# Designing a minibinder against a DUF2591 domain-containing protein

Let's start with the two sequences, each numbered from its first residue.

Our target is a bacterial DUF2591 domain-containing protein: MGWEMHITRAESWSESETQPIGSEEWVQRVNQDEELAFDRRNGEFYALWKGQETCWLEWRDGEIYSKSPAEPLYCKMLEIAATLKAQVRDDDDRLYLLPGDLLNPSWATPEAKPSLMQKITGFFKK

The binder is a 63-residue minibinder, and this is the starting design: DTSFLEYMYKNAPDDFIREFRKLHIQQLRAAAKAGVELTEEVRLKIAYAAYQAVSEKYRKEAQ

This is the structural model for those sequences.
């Protein structure tokens, strides 16, 4: 139940099925990465990073997502996205390109305000 | 009035909330393409419409 980050090929994470990351692509990517392993207790496409229960990634509906990733997992998501020719976007489809964008996004303006969803999901309470 | 959102995030299953978030952003994008200015009031009305639609879907499936 929190704000999510998405690895997606689509302009909107909500349209990932129109330009999908295939489930077999995800399985191959996890199997080829020594830092990732599936955790079948939580679903067929649920993976842990470095065996840490709080550092998870799940494929669903043509995208890969995680909830409120800390900077290390976020940087791993940037790496995964690059290898899959995809991009990292938040719940509002804002594009994240660099490690520093998690806390100080390059697209932010002085007038940028939290979205309704960010307020409700507690994005600013973390 | 945002009380329905607070209620939903506190009480609804994760699948409901994901369907809501998906529908909400899709409807916001559609409104923007139609030239509608996305004021806070418009965003909230669209959110409520998405909440109602997902609620109806889940009510029917529970029958």
């Amino acid at each position: 139940m929190g704000w999510e980050m998405h690895i997606t090929r689509a302009e909107s994470w909500s349209e990932s099925e129109t330009q999908p990351i295939g489930s077999e692509e995800w399985v191959q990517r996890v199997n080829q990465d020594e830092e990732l392993a599936f955790d079948r207790r939580n679903g067929e496409f649920y993976a842990l990073w470095k065996g840490q229960e709080t550092c998870w990634l799940e494929w669903r509906d043509g995208e890969i997502y995680s909830k409120s990733p800390a900077e290390p997992l976020y940087c791993k998501m940037l790496e995964i996205a690059a290898t899959l020719k995809a991009q990292v976007r938040d719940d509002d489809d804002r594009l994240y390109l660099l490690p520093g964008d998690l806390l100080n996004p390059s697209w932010a303006t002085p007038e940028a305000k939290p979205s309704l969803m960010q307020k409700i999901t507690g994005f600013f309470k973390k | 009035d945002t009380s329905f959102l607070e209620y939903m995030y506190k009480n609804a299953p994760d699948d409901f909330i994901r369907e809501f978030r998906k529908l909400h952003i899709q409807q916001l994008r559609a409104a923007a393409k139609a030239g509608v200015e996305l004021t806070e009031e418009v965003r909230l009305k669209i959110a409520y419409a998405a909440y109602q639609a997902v609620s109806e879907k889940y009510r029917k499936e529970a029958q």

Every structure and every outcome I describe is computed by a prediction model; nobody has measured binding in an assay.

## The site

Look at the target first. The patch facing the binder is rich in acid: E4 and E63 on strands, and E11, E15, D61 and D91 in loops. Among them sit one basic residue, R60, and one large aromatic, W13. Further along the chain is a greasier stretch, with L116, M117 and I120.

The binder meets the acidic patch mostly with helix 2. In the starting design, R21 forms salt bridges with E4 and D91 and packs on W13. R18 pairs with D61 and E63 but lies close to R60, a like charge. D15 pairs with R60, K22 with D61, and R29 with E11. I25 rests on W13, and Q26 hydrogen-bonds to S14's backbone and to E15. On the greasy side, L5 and Y9 from helix 1 and F20 from helix 2 cover L116, M117 and I120.

We change this binder step by step, always comparing with the best design so far, the incumbent.

## F20L

Our first variant makes one edit, on helix 2. F20 packs its aromatic ring on the target's M117, and leucine replaces it.

Once F20L is introduced, the predicted interaction between this binder and the target weakens. The starting design remains the incumbent. The model doesn't place this variant with confidence, so L20 has no contacts we can trust. Leucine is still greasy but smaller and has no ring, so it probably covers M117 less well.

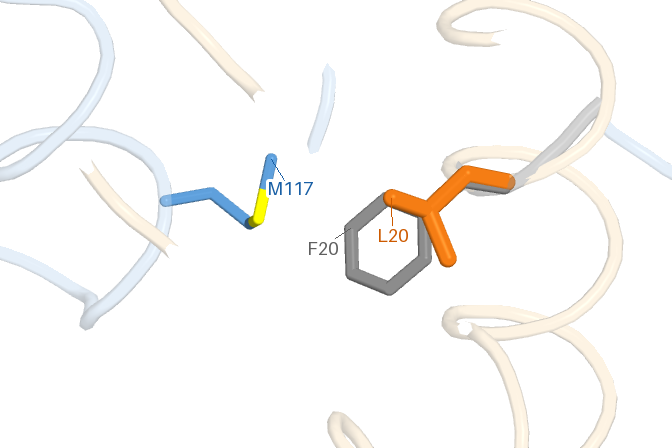
Close-up of F20L laid onto the earlier design's pose, with the old side chain in gray, the new one in orange and the target's M117 in blue. Here and below, any dashes link polar atoms that lie close in one sampled model; some don't hold up in repeat predictions, and the text doesn't count them.

## L5F, A12L, L44V

Now three edits at once. L5, on helix 1, packs on L116 and I120. A12 sits in a loop with no steady target contact, and L44, on helix 3, only grazes L116.

In the L5F, A12L, L44V variant, the interaction with the target is weakened, by the model's estimate. The incumbent stays. Again there is no reliable placement to read, and the three edits can't be separated. One possibility is that the bulkier phenylalanine fits poorly where L5 was.

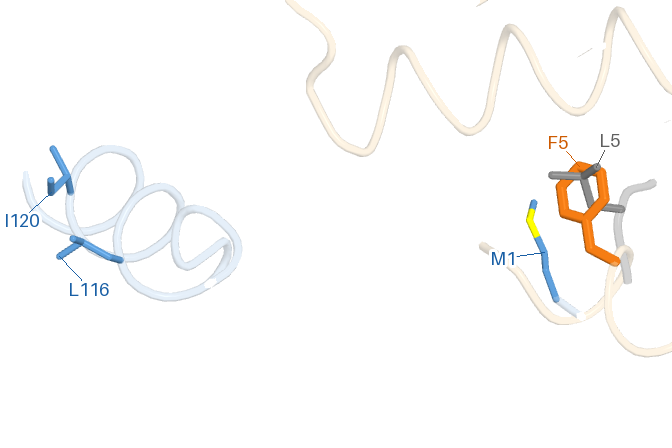
Close-up of L5F, with the target's M1, L116 and I120.

## R21K

Back to helix 2 for a single edit. R21 reaches E4 and D91 through salt bridges and packs on W13. Lysine keeps the positive charge in a slimmer side chain.

It seems that R21K, when placed in the incumbent, is strongly favorable to predicted binding, so it becomes the new incumbent. K21 keeps both salt bridges and the packing on W13, and adds a hydrogen bond to the backbone of G2. Nearby, Y9 now touches M1, and R18 hydrogen-bonds to R60's backbone. The retained charge suits E4 and D91, though these modest gains don't fully explain so large an improvement.

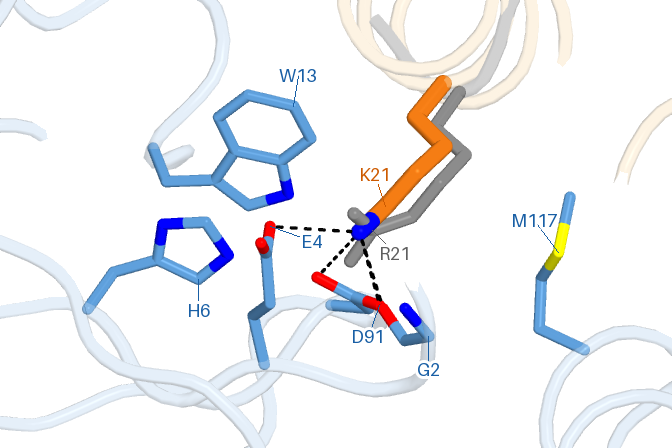
Close-up of R21K, with the target's G2, E4, H6, W13, D91 and M117.

## K21F, K22R, I25V

This variant edits three helix 2 residues. K21 has the contacts we just saw. K22 pairs with D61 and packs on W13 and S14. I25 packs on W13 and D92.

Once K21F, K22R and I25V are made, the binder is predicted to grip the target far more loosely than the incumbent does. None of them is kept. The model finds no dependable pose, so the new contacts are unknown. K22R preserves charge and I25V preserves greasiness; K21F removes a charge that faces two acids, which makes it the likeliest culprit, though nothing here isolates it.

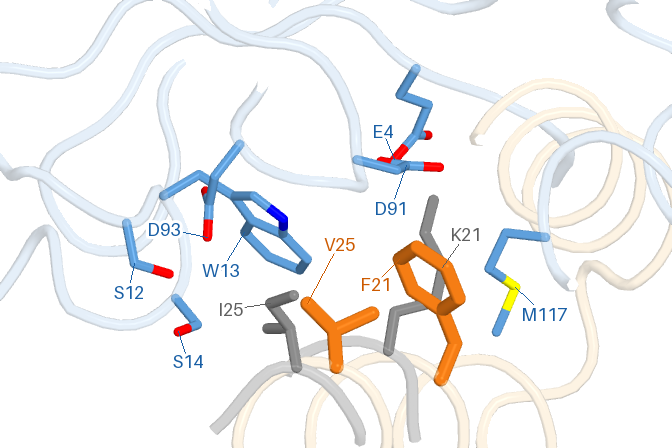
Close-up of K21F and I25V laid onto the earlier design's pose, with the target's E4, S12, W13, S14, D91, D93 and M117.

## L5A, D14E, I25P

Three more edits. L5 still packs on L116 and I120, D14 at helix 2 touches M1, and I25 lies against W13 and D92.

Predicted binding verdict, L5A, D14E and I25P in the binder: much worsened. The incumbent is unchanged. No trustworthy pose emerges here either. Proline tends to disrupt a helix, and I25 sits within the helix that carries most of the interface, so I25P may do much of the harm. Shrinking L5 to alanine could add to it.

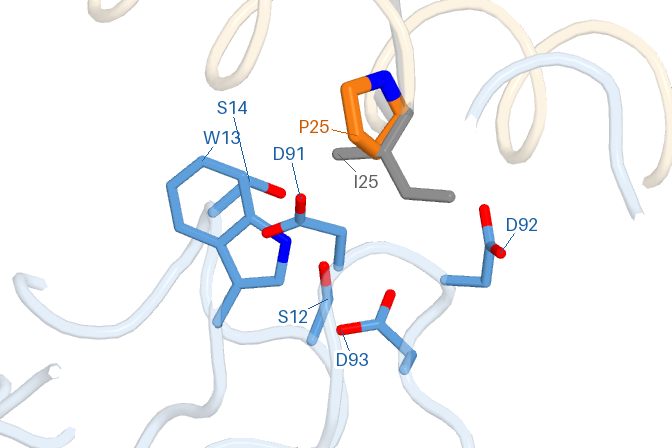
Close-up of I25P laid onto the earlier design's pose, with the target's S12, W13, S14, D91, D92 and D93.

## I25N

Here position 25 is edited alone. Greasy I25, packed on W13 and D92, becomes a polar asparagine.

Once I25N is introduced, the predicted interaction between binder and target weakens, and the incumbent holds its place. Yet N25 looks busy: it hydrogen-bonds to S12, S14, D93 and the backbone of D91, and packs on S14. What it gives up is the contact with W13, and in this setting the new polar contacts probably don't repay that loss.

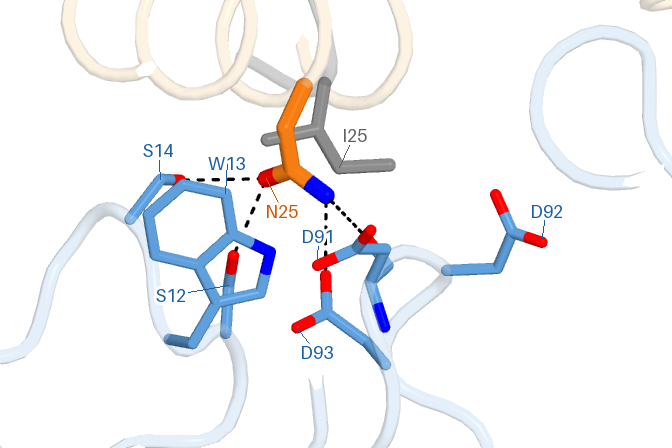
Close-up of I25N, with the target's S12, W13, S14, D91, D92 and D93.

## I25D, R29K, L44V

Position 25 again, now with company. I25 still covers W13 and D92, R29 pairs with E11 and packs on S12, and L44 lightly brushes L116.

In the I25D, R29K, L44V variant, the interaction with the target is greatly weakened, according to the prediction. We keep the incumbent. The binder isn't confidently placed, so we can't list new contacts. I25D would bring a negative charge toward D91, D92 and D93, and repulsion is a reasonable suspicion, although the edits came together.

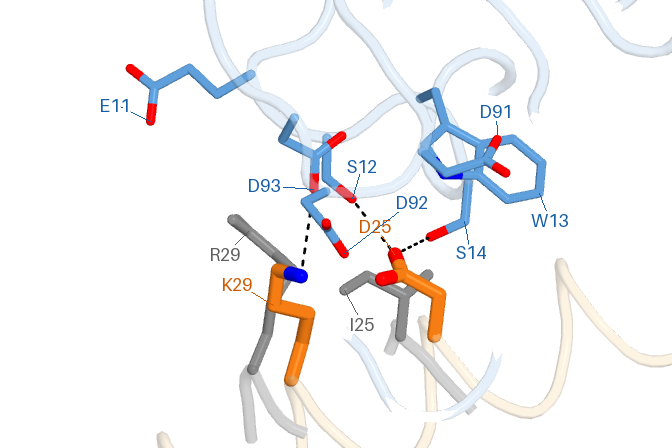
Close-up of I25D and R29K, with the target's E11, S12, W13, S14, D91, D92 and D93.

## I17W, R18L, I25H

Three helix 2 edits. I17 touches M1. R18 pairs with D61 and E63, hydrogen-bonds to R60's backbone and packs on R60 and M1. I25 packs on W13 and D92.

It seems that I17W, R18L and I25H, when placed in the incumbent, are strongly unfavorable to predicted binding. They are dropped. W17 packs on M117, and H25 does rather well, hydrogen-bonding to S12 and D93 while keeping W13. L18, however, only packs on R60. Losing the charge that answered D61 and E63 is a likely cost. L5 also leaves L116 and I120 for F124.

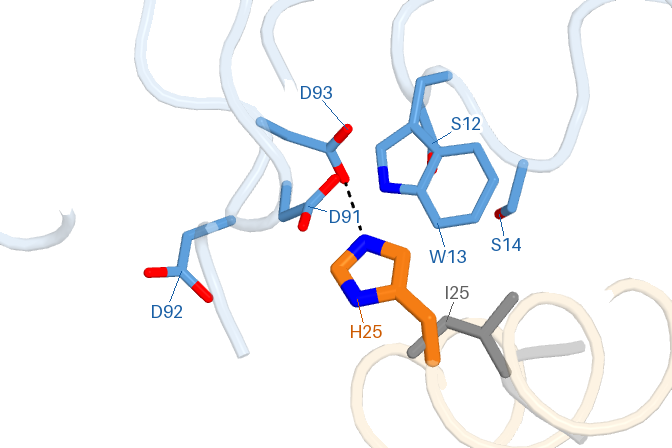
Close-up of I25H, with the target's S12, W13, S14, D91, D92 and D93.

## L5M, D14N, E40W

Now edits on all three helices. L5 packs on L116 and I120, D14 touches M1, and E40, on helix 3, forms a salt bridge with K119.

Once L5M, D14N and E40W are made, the binder is predicted to grip the target about as tightly as the incumbent does. With no gain, the incumbent stays. M5 covers L116, M117 and I120, N14 hardly meets M1, and W40 packs on L116 and K119. Methionine is greasy like leucine, so the contact at position 5 survives; elsewhere, small gains and losses may cancel.

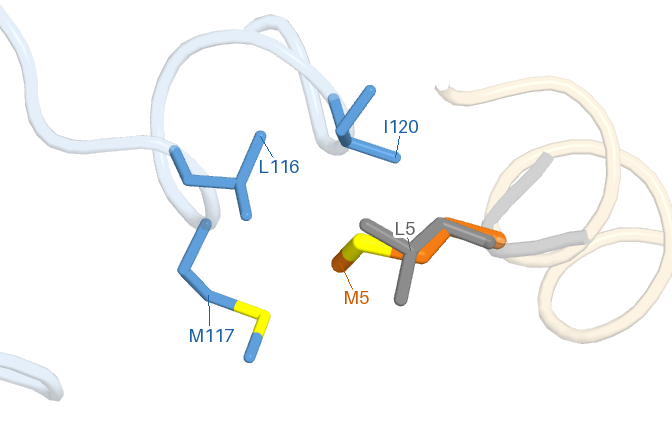
Close-up of L5M, with the target's L116, M117 and I120.

## R18Y, E19D, I25N

This variant brings I25N back beside two other edits. R18 pairs with D61 and E63 while sitting close to R60. E19 has no steady target contact. I25 packs on W13 and D92.

Predicted binding verdict, R18Y, E19D and I25N in the binder: improved. All three are carried forward in a new incumbent. Y18 packs on W13, R60 and Y65, and hydrogen-bonds to E63 and to R60's backbone. D19 forms a salt bridge with R60, though it lies near D61. N25 makes the same polar contacts as before. Perhaps Y18's ring on W13 makes up for the isoleucine, but this variant can't divide the credit.

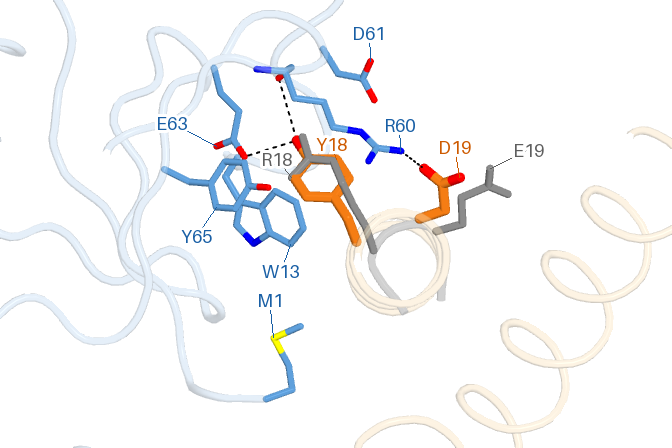
Close-up of R18Y and E19D, with the target's M1, W13, R60, D61, E63 and Y65.

## L5F, Y18R, N25A

Three edits to the new incumbent. L5 now packs on M117 and I120. Y18 and N25 have the contacts just described.

Once L5F, Y18R and N25A are introduced, the predicted interaction between binder and target weakens sharply, so the incumbent stands. F5 keeps only I120. R18 pairs with E4 and E63 but is back beside R60, and A25 packs on W13 without any hydrogen bonds. Like charge at R60 and lost polar contacts at 25 could both contribute; we can't tell how much each matters.

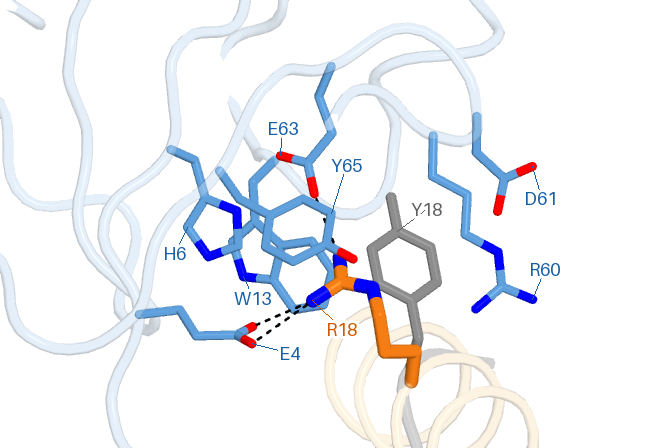
Close-up of Y18R, with the target's E4, H6, W13, R60, D61, E63 and Y65.

## T2S, A49E, E61A

These edits lie away from the heart of the site. T2, in a loop, packs on L116. A49 and E61, both on helix 3, have no steady target contact.

In the T2S, A49E, E61A variant, the interaction with the target is strengthened, as the model sees it. All three edits join the incumbent. Oddly, none of the new residues has a steady target contact, and S2 even loses L116. The contacts don't explain this gain, and I won't guess which edit earns it.

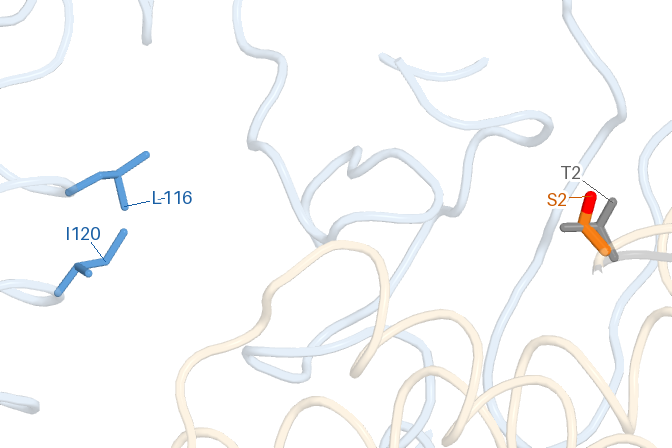
Close-up of T2S, with the target's L116 and I120.

## D15E, Y18V, R29K

Back to helix 2. D15 pairs with R60, Y18 packs on W13, R60 and Y65 and hydrogen-bonds to E63, and R29 packs on S12.

It seems that D15E, Y18V and R29K, when placed in the incumbent, are strongly unfavorable to predicted binding. None is adopted. The pose is too uncertain to yield contacts. D15E and R29K keep their charges, while Y18V removes both a ring and a polar group, so it is the natural suspect, though only a suspect.

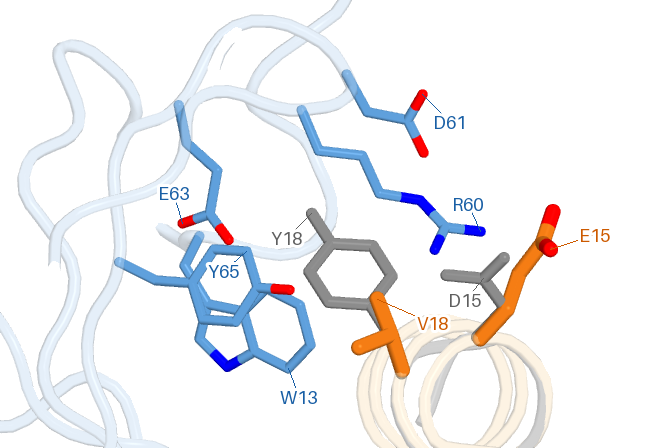
Close-up of Y18V and D15E laid onto the earlier design's pose, with the target's W13, R60, D61, E63 and Y65.

## Y18R

Now position 18 by itself. Y18 has its ring contacts with W13, R60 and Y65 and its hydrogen bonds to E63 and R60's backbone. Arginine returns in its place.

Once Y18R is made, the binder is predicted to grip the target far more loosely than the incumbent does. Y18 stays. R18 recovers salt bridges with D61 and E63, and L5 and Y9 even gain greasy contacts. But the packing on W13 is gone, and a positive charge again sits near R60. Those two losses plausibly outweigh the salt bridges.

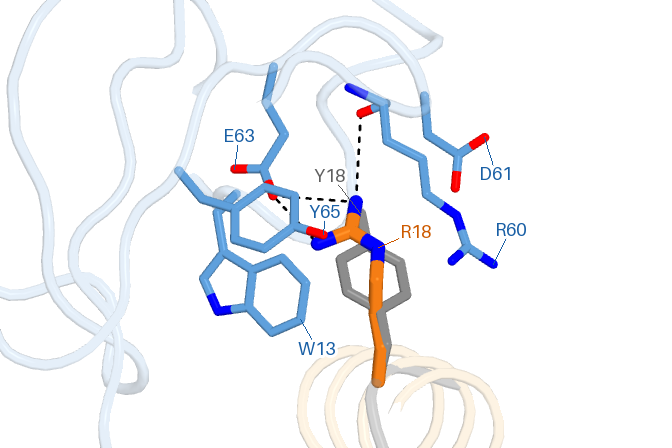
Close-up of Y18R, the old binder laid onto the new pose, with the target's W13, R60, D61, E63 and Y65.

## R29Y

One more single edit on helix 2. In the incumbent, R29 packs on S12, and tyrosine takes over.

Predicted binding verdict, R29Y in the binder: worsened. The incumbent keeps its arginine. Y29 still packs on S12 and hydrogen-bonds to D93, but the whole pose shifts and N25 loses its own hydrogen bond to D93. Tyrosine also lacks the positive charge that should suit such an acidic neighborhood.

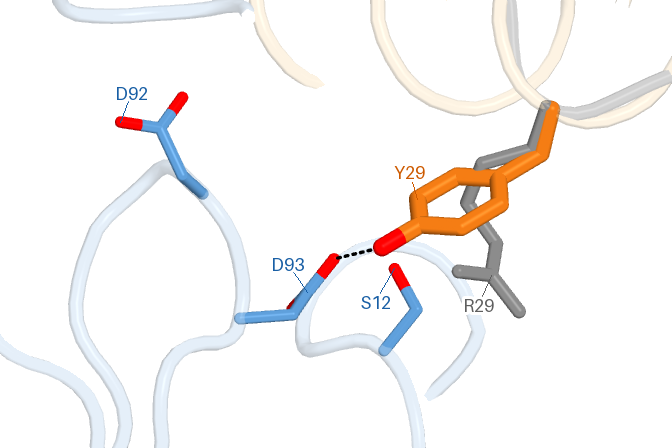
Close-up of R29Y, the old binder laid onto the new pose, with the target's S12, D92 and D93.

## Y9M, D15L, K21M

Three edits again. Y9 has no steady target contact in the incumbent. D15 pairs with R60. K21 pairs with E4 and D91 and packs on W13.

Once Y9M, D15L and K21M are introduced, the predicted interaction between binder and target weakens sharply. The incumbent is retained. L15 packs on R60, and M21 on W13, D91 and L116, but neither can form a salt bridge. The pose shifts too, and N25 loses its contacts with S12 and S14. Removing two charges that face opposite charges is the likely trouble.

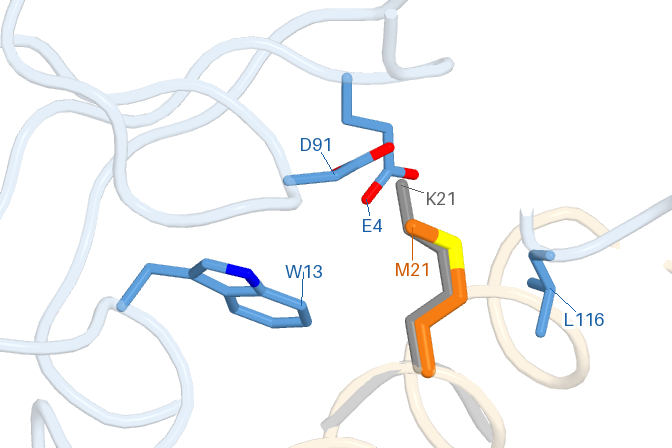
Close-up of K21M, the old binder laid onto the new pose, with the target's E4, W13, D91 and L116.

## The final design

So the overall best is the incumbent we've just kept. It carries T2S, R18Y, E19D, R21K, I25N, A49E and E61A, and is predicted to bind far better than the starting design.

The final sequence is: DSSFLEYMYKNAPDDFIYDFKKLHNQQLRAAAKAGVELTEEVRLKIAYEAYQAVSEKYRKAAQ

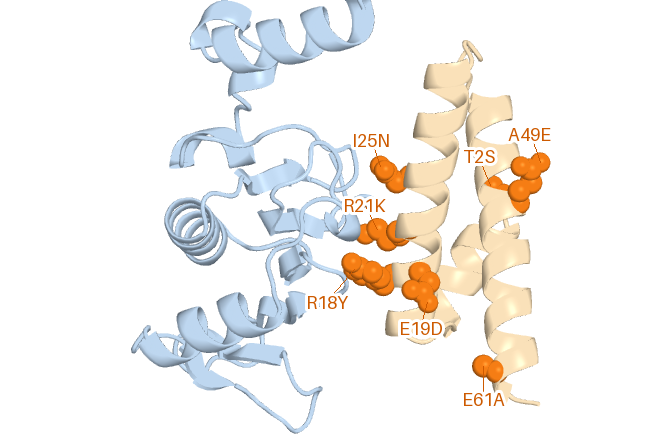
The whole final complex, with the target in pale blue, the binder in pale orange and the side chains that differ from the start as orange spheres.

## What this target wants from a binder

The predictions favor a binder whose helix 2 answers the acidic patch charge for charge, with an aromatic ring for W13.

Position 21 needs a positive charge for E4 and D91. Lysine is predicted to do much better than arginine, and both variants that put an uncharged residue there fare far worse, though each carried other edits. Position 22 also suits lysine, which pairs with E17 and D61.

Position 18 favors tyrosine: a ring for W13 and Y65, a polar group for E63, and no positive charge beside R60. The arginine swap tests this on its own; leucine and valine also do badly, but only in company.

R60 wants acids nearby. D15 and D19 both pair with it, though neither has been tested alone.

Position 25 depends on its surroundings. Asparagine loses to isoleucine when R18 is present, yet belongs to the improved design with Y18. Proline and aspartate there look risky, one for the helix and the other for the acidic loop.

Q26 hydrogen-bonds to S14's backbone and is never varied. At position 29, arginine is favored over tyrosine, while lysine appears only in mixed variants that fail badly in prediction. On the greasy side, phenylalanine is favored over leucine at 20, and position 5 seems to accept leucine or methionine.

What to avoid, then, is stripping charge from residues that face an opposite charge, and placing like charges together. And keep one puzzle in mind: T2S, A49E and E61A help in the model without any contact that tells us why.